# Side-chain preferences of a minibinder against a bacterial PPC domain

The surface that the binder covers on this bacterial PPC domain-containing protein takes in several strands, nearby loops and the end of the chain, and mixes exposed leucines and methionines with charged residues. The 89-residue minibinder meets it mainly through helices 2 and 3 and a C-terminal tail. All structures and outcomes here are computed, and none has been confirmed by experiment.

Target: MEVIKGEGSYDLIFIRFDPGEGILENINKIIKGKNIKTGIVISGIGSLSVCRIHGMNAGNPPNLLNRYKEYYEIKGAIELSSIQGVIADQKPHLHIVASKGKEVLTGHMEEGCTVFSFAEVVILKTDAINLIRKMHYPENIEQLTKLL

Starting design: SDADDLKLLKELQALPGYDELSERDKIALFGLFKYSRLMDKAEAEYKAALKRNGGDENAPEPKRIKAEYDSHRAGLNAVRDSFGNTFQH

The predicted pose of the binder on its target:
């Protein structure tokens, strides 16, 4: 376990997405355009016409090195109940919870999540700490750590 | 160096599950490890250089090492951009 502390100011960025807009695609544009190095997507709600995610499979028995992505997509009138995650070194890692009728999808947010009526996303931007994900031994996976 | 790269490859080849990876994933894994280790080494050298220079981040020695660190960070990001975050879930 690693604990990383930062001290400083924070900016709130409120984003309204309009019908037909791609959420992750535009979040990436905003991250670059506003030079968001470190941030938190603290809220994301609305409705989607397309929801695209990936889940994870690690085999049987599970193996950390040989994990792979399983992609899922649904289309329709979809309730967007959550987007959350951490932006490290301008790279977002976001998870989503969405539903269509009684079907709930949750997983790693992909490009292609498209707004039906609107979506509202809030990003907490900070310069108080610089973060990156890079390979960590002995588990041999990318881990969140301090960026120099 | 070529010797450091060969040592890293041998370490990765010894990991359980490595042989089941695709060639693309083997290349991505190598790049992610290489640049992560180069960043770790440069960070340790930077901290030592800061101490030698009285904590002056603008002194020539720590400044040069920080540039090396940033170069390795760019390499890490290039691997991610090329391989679509293969190991991120």
């Amino acid at each position: 376990m690693e604990v990383i502390k930062g001290e400083g100011s924070y900016d709130l960025i409120f984003i309204r997405f309009d019908p037909g807009e791609g959420i992750l695609e535009n979040i990436n544009k905003i991250i670059k355009g506003k030079n968001i190095k470190t941030g938190i997507v603290i809220s994301g709600i609305g409705s989607l016409s397309v929801c695209r995610i990936h889940g994870m499979n690690a085999g049987n028995p599970p193996n950390l090195l040989n994990r792979y992505k399983e992609y899922y997509e649904i289309k329709g009138a979809i309730e967007l109940s959550s987007i959350q995650g951490v932006i490290a070194d301008q790279k977002p890692h976001l998870h989503i919870v969405a539903s269509k009728g009684k079907e709930v999808l949750t997983g790693h947010m992909e490009e292609g999540c498209t707004v039906f009526s609107f979506a509202e996303v809030v990003i907490l931007k900070t310069d108080a700490i610089n973060l990156i994900r890079k390979m960590h031994y002995p588990e041999n996976i990318e881990q969140l750590t301090k960026l120099l | 160096s070529d010797a450091d790269d060969l040592k890293l490859l041998k370490e990765l080849q010894a990991l359980p599950g490595y042989d089941e990876l695709s060639e693309r994933d083997k290349i991505a894994l190598f790049g992610l490890f290489k640049y992560s280790r180069l960043m770790d080494k440069a960070e340790a050298e930077y901290k030592a250089a800061l101490k030698r220079n009285g904590g002056d981040e603008n002194a020539p020695e720590p400044k040069r090492i920080k540039a090396e660190y940033d170069s390795h960070r760019a390499g890490l990001n290039a691997v991610r951009d090329s391989f679509g975050n293969t190991f991120q879930h």

Each trial modifies the best design so far and is compared with it. Substituted residues belong to the binder, and the partners they contact belong to the target.

## The helices and the tail

The first trial combines Tyr69Glu in helix 3 with Phe87Pro in the tail. Tyr69 rests on Leu147 and Leu148 and hydrogen-bonds to the Leu148 backbone, while the Phe87 backbone bonds to Arg67. Predicted binding is greatly reduced. No reliable bound arrangement emerges. A carboxylate among leucines and a proline lacking an amide hydrogen are both plausible causes.

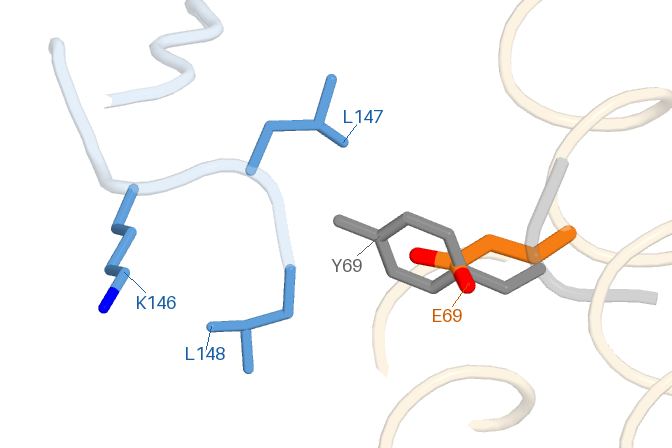
Tyr69Glu beside target Lys146, Leu147 and Leu148, with the old side chain gray, the new one orange and target residues blue. Only one of the repeated predictions is pictured each time, with dashes for its possible hydrogen bonds; the text counts only contacts that most of the models share.

Phe33Leu replaces a helix 2 ring lying against Met135 and Asn140, and Thr86Glu alters a tail residue that grazes Lys69. The predicted outlook for binding is neutral. Leucine keeps both partners and Glu86 finds no lasting one, suggesting that position 33 does not need a ring.

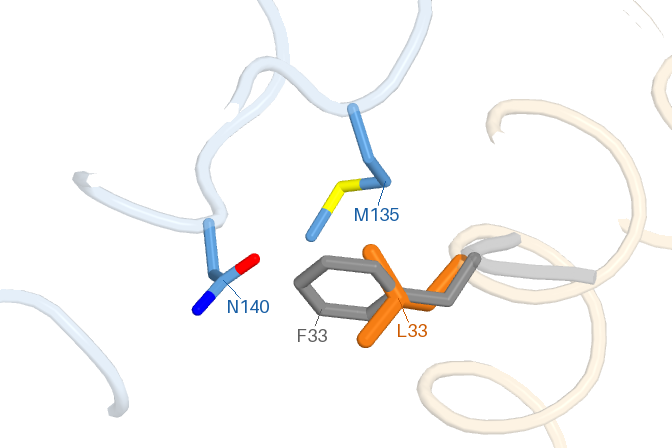
Phe33Leu with target Met135 and Asn140.

His89Ile changes the binder's last residue, which touches Met56, Arg67, Tyr68 and Lys69 and bonds through its backbone to His95. The variant is modelled as an equivalent binder. Isoleucine retains Met56 and Arg67, and its backbone bonds to His93, His95 and His108, perhaps offsetting the lost packing.

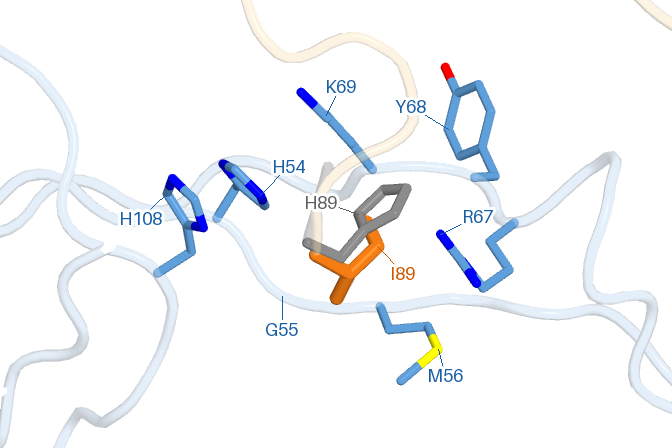
His89Ile near target Met56, Arg67, Tyr68, Lys69 and His108.

## Helix 2 and its surroundings

Leu21Met alters a loop residue that brushes Leu65 and Asn66, and Leu29Phe enlarges a helix 2 residue resting on Leu65. Computed engagement of the target improves, and both substitutions are carried forward. Phe29 spans Leu65 and Met135, whereas Met21 only skims Leu65. A ring bridging two hydrophobic side chains is the likelier explanation, although neither change is tested alone.

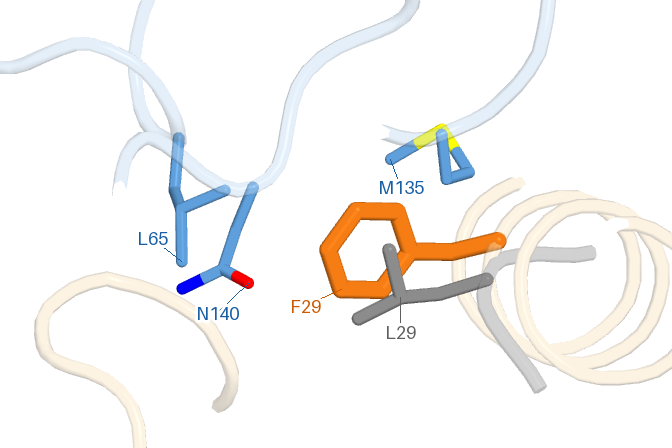
Leu29Phe with target Leu65, Met135 and Asn140.

Asp40Tyr replaces the helix 2 residue that forms a salt bridge with Lys134. In the prediction, it hurts binding severely. Tyrosine packs against the lysine, and binder Glu43 takes up the salt bridge. Neither appears to make up for a compact acid placed directly beside the positive charge.

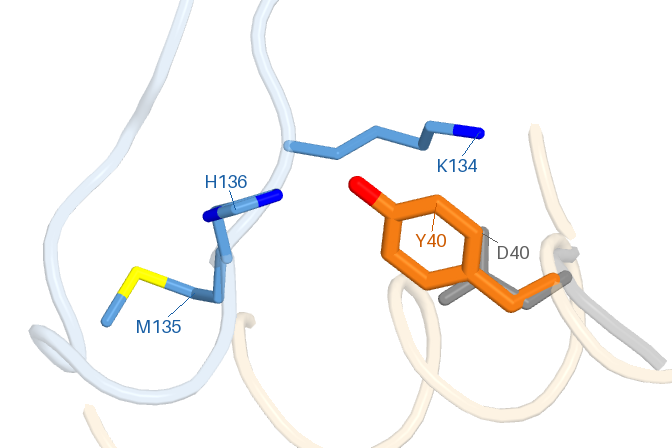
Asp40Tyr beside target Lys134, Met135 and His136.

Ala14Lys in helix 1 and Arg37Phe in helix 2 change residues with no persistent partner. Affinity is expected to stay about level. Neither replacement settles against the target, which probably explains the indifference.

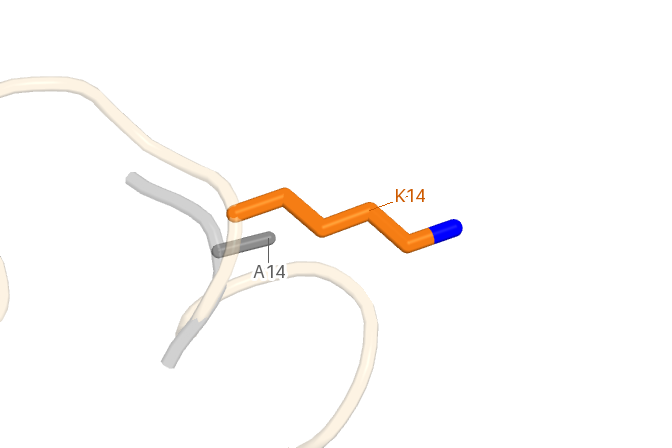
Ala14Lys, with no target residue close enough to be drawn.

Across the interface in helix 3, Arg80Glu accompanies Asp81Glu. Arg80 pairs with Glu142 and bonds to the Arg133 backbone, while Asp81 pairs with Lys91. Predicted binding is reduced. Glu80 takes over Lys91 but brings a negative charge near Glu142, and Glu81 has no stable partner. Repulsion and the loss of the arginine's bonds are plausible causes.

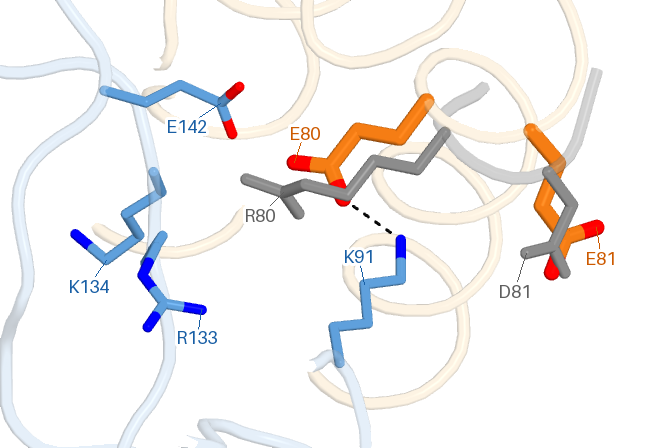
Arg80Glu and Asp81Glu with target Lys91, Arg133, Lys134 and Glu142.

Phe33Asn puts a small amide in place of the ring lying on Met135 and Asn140. The computed outlook is positive, and the substitution is kept. Asn33 still touches Met135, while binder Phe29 now reaches Asn140 and binder Arg37 hydrogen-bonds to it. A smaller, polar residue may give these neighbours better access to the target.

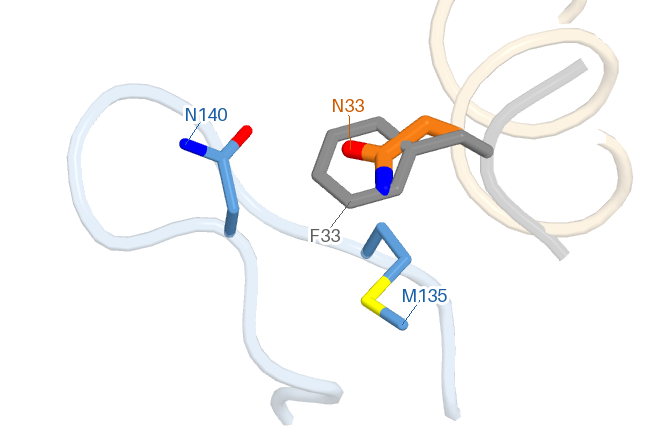
Phe33Asn with target Met135 and Asn140.

Leu32Pro changes a helix 2 contact with Met135, and Tyr69Leu removes the ring from Leu147 and Leu148. This variant is predicted to be a far weaker binder. It has no dependable placement on the target. Proline may disrupt the helix, and leucine cannot make the tyrosine's hydrogen bond, but their effects cannot be separated.

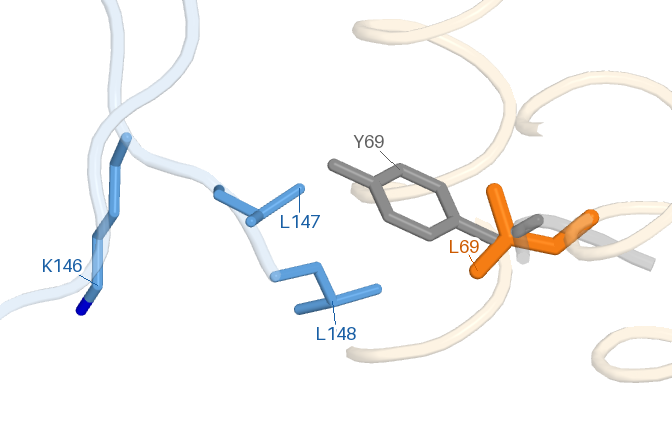
Tyr69Leu, laid onto the earlier design's pose, with target Lys146, Leu147 and Leu148.

Asn33Thr alters the residue touching Met135, and Thr86Gln the one grazing Lys69. Modelled engagement is comparable. Both new side chains make only glancing contact, and binder Arg37 loses its bond to Asn140. Position 33 thus seems to accept either small polar residue, with that bond being dispensable.

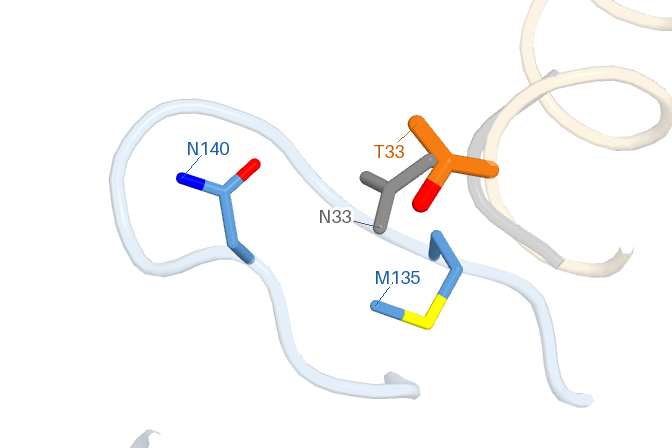
Asn33Thr with target Met135 and Asn140.

## The loop after helix 1 and the tail

Pro16Glu changes a loop residue whose backbone bonds to Asn63, and His89Ile again replaces the histidine lying on Met56 and Arg67 to Lys69. The pair seems not to matter for predicted binding. Glu16 keeps the backbone bond and Ile89 most of the packing, so little appears to depend on these exact side chains.

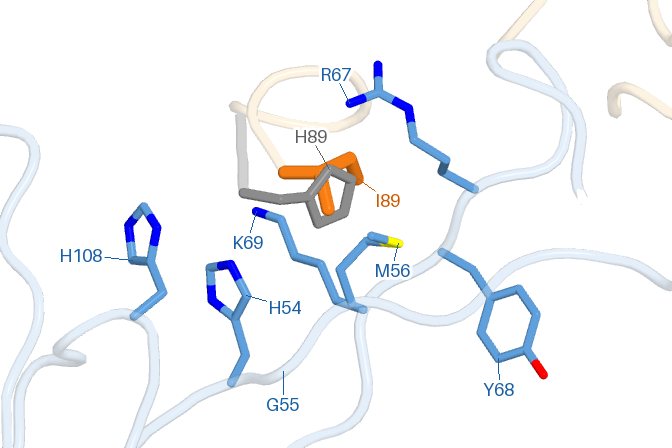
His89Ile near target His54, Met56, Arg67, Tyr68 and Lys69.

Leu15Tyr enlarges a loop residue resting on Leu65 and Asn140, while Phe87Glu replaces a ring that now lies against Met135. Affinity is expected to fall. Tyr15 adds hydrogen bonds to Asn140 and the Pro138 backbone, but Glu87 leaves Met135, and binder Gln88 and His89 lose some packing. A loosened tail may outweigh the new bonds.

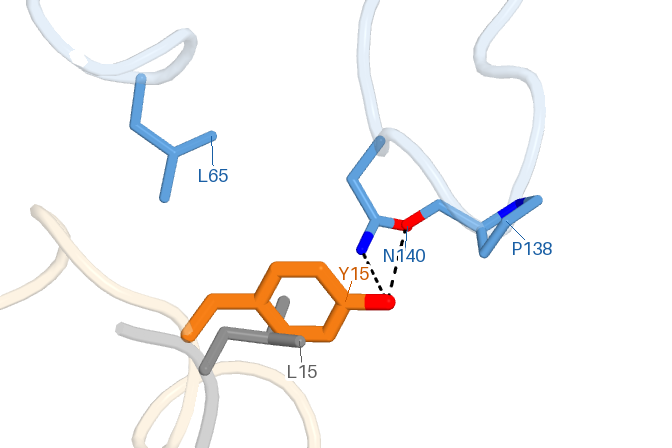
Leu15Tyr with target Leu65, Pro138 and Asn140.

## Helix 3 and the adjoining face of helix 2

Ser36Asn is paired with Arg73Gln. Ser36, in helix 2, sits against Lys134 and Met135 and bonds to the Met135 backbone, while Arg73, in helix 3, forms a salt bridge with Asp89 and touches Leu147. Computed binding is reduced. Asn36 adds bonds to Lys134 and Tyr137, and Gln73 hydrogen-bonds to Asp89, but binder Asn33 leaves Met135. Crowding at position 36 is possible, though the contacts give no clear explanation.

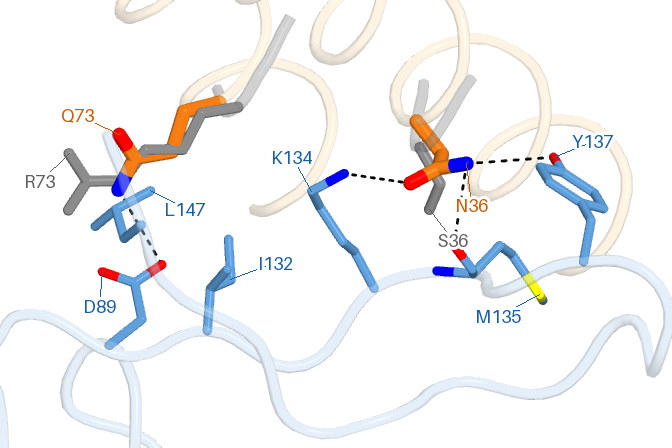
Ser36Asn and Arg73Gln with target Asp89, Lys134, Met135, Tyr137 and Leu147.

Arg73Met, made alone, removes the charge facing Asp89 beside Leu147. The modelled outlook is neutral. Methionine packs against both, and binder Asn77 regains a hydrogen bond to Asp89. The salt bridge is evidently replaceable.

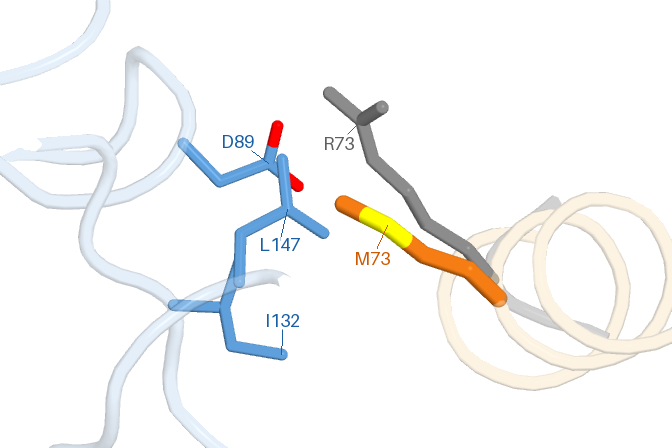
Arg73Met with target Asp89, Ile132 and Leu147.

Tyr69Phe deletes the hydroxyl that bonds to the Leu148 backbone, and His89Ser shortens the residue lying on Met56 and Arg67 to Lys69. The variant is predicted to be a weaker binder. Phe69 keeps its packing without the bond, while Ser89 holds on only through its backbone. Either loss could be responsible.

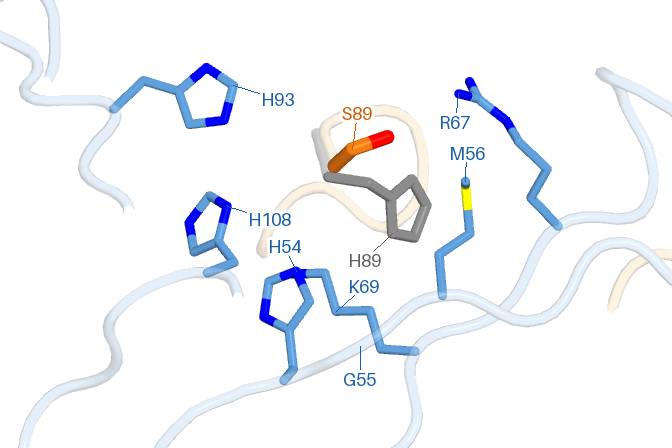
His89Ser near target Met56, Arg67, Lys69, His93 and His108.

Arg37Leu replaces a hydrogen-bond partner of Asn140, and Arg73Lys changes the base paired with Asp89. Computed engagement remains comparable. Leu37 rests on Tyr137, and Lys73 preserves the salt bridge while touching Ile132 and Leu147, so the exchanges probably balance.

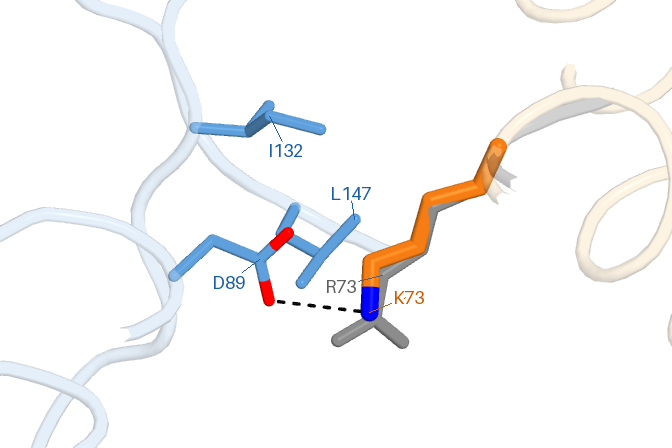
Arg73Lys with target Asp89, Ile132 and Leu147.

Leu32Met alters the helix 2 contact with Met135, and Arg73Leu replaces the arginine that meets Asp89 and Leu147. In the prediction, the pair helps binding, and both are kept. Met32 reaches Glu142 as well as Met135, Leu73 settles against Ile132, and binder Asn77 bonds to Asp89. Better packing may outweigh the lost salt bridge, although neither substitution can be credited alone.

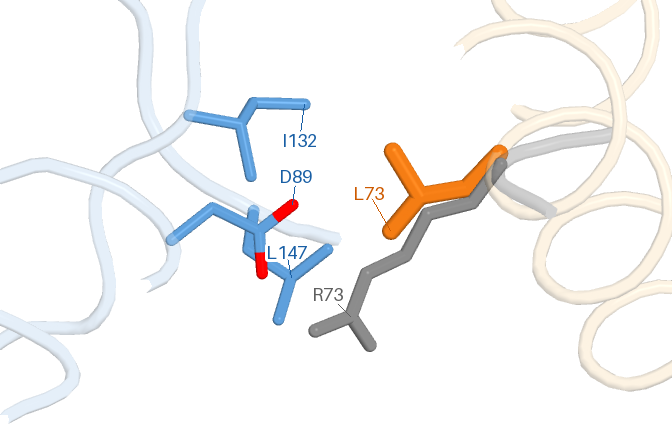
Arg73Leu with target Asp89, Ile132 and Leu147.

## What the target wants from a binder

The best design overall carries Leu21Met, Leu29Phe, Leu32Met, Phe33Asn and Arg73Leu. It has a confidently modelled interface and is predicted to bind far better than the starting design.

Final design: SDADDLKLLKELQALPGYDEMSERDKIAFFGMNKYSRLMDKAEAEYKAALKRNGGDENAPEPKRIKAEYDSHLAGLNAVRDSFGNTFQH

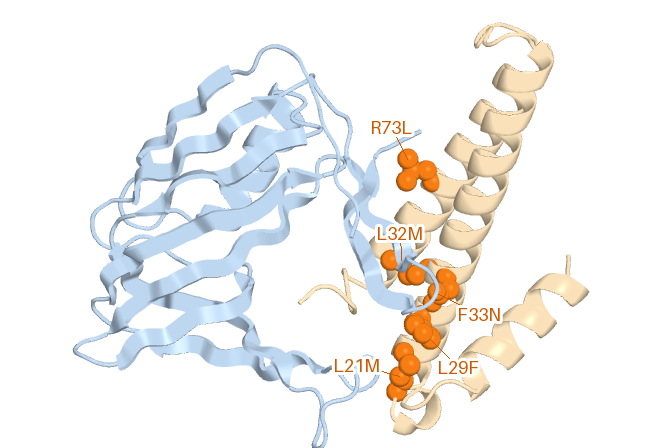
The final complex, with the target pale blue, the binder pale orange and side chains that differ from the start as orange spheres.

The predictions favor hydrophobic cover over target Leu65, Met135 and Ile132, supplied by binder Phe29, Met32 and Leu73, with a small polar residue at binder position 33. They also favor complementary charges at two sites: binder Asp40 against target Lys134 and, less directly shown, binder Arg80 against target Glu142. Binder Tyr69 offers both a ring and a hydroxyl to the target's terminal leucines. Every variant lacking it fares worse, though each carries a second substitution.

On the binder, positions 37 and 73 tolerate varied side chains, and position 89 accepts histidine or isoleucine. The clearest change to avoid is tyrosine in place of Asp40. Paired substitutions also argue for caution with proline at 32 or 87, an acid at 80 or 87, and a larger residue at 15 or 36, where added hydrogen bonds do not bring stronger predicted binding.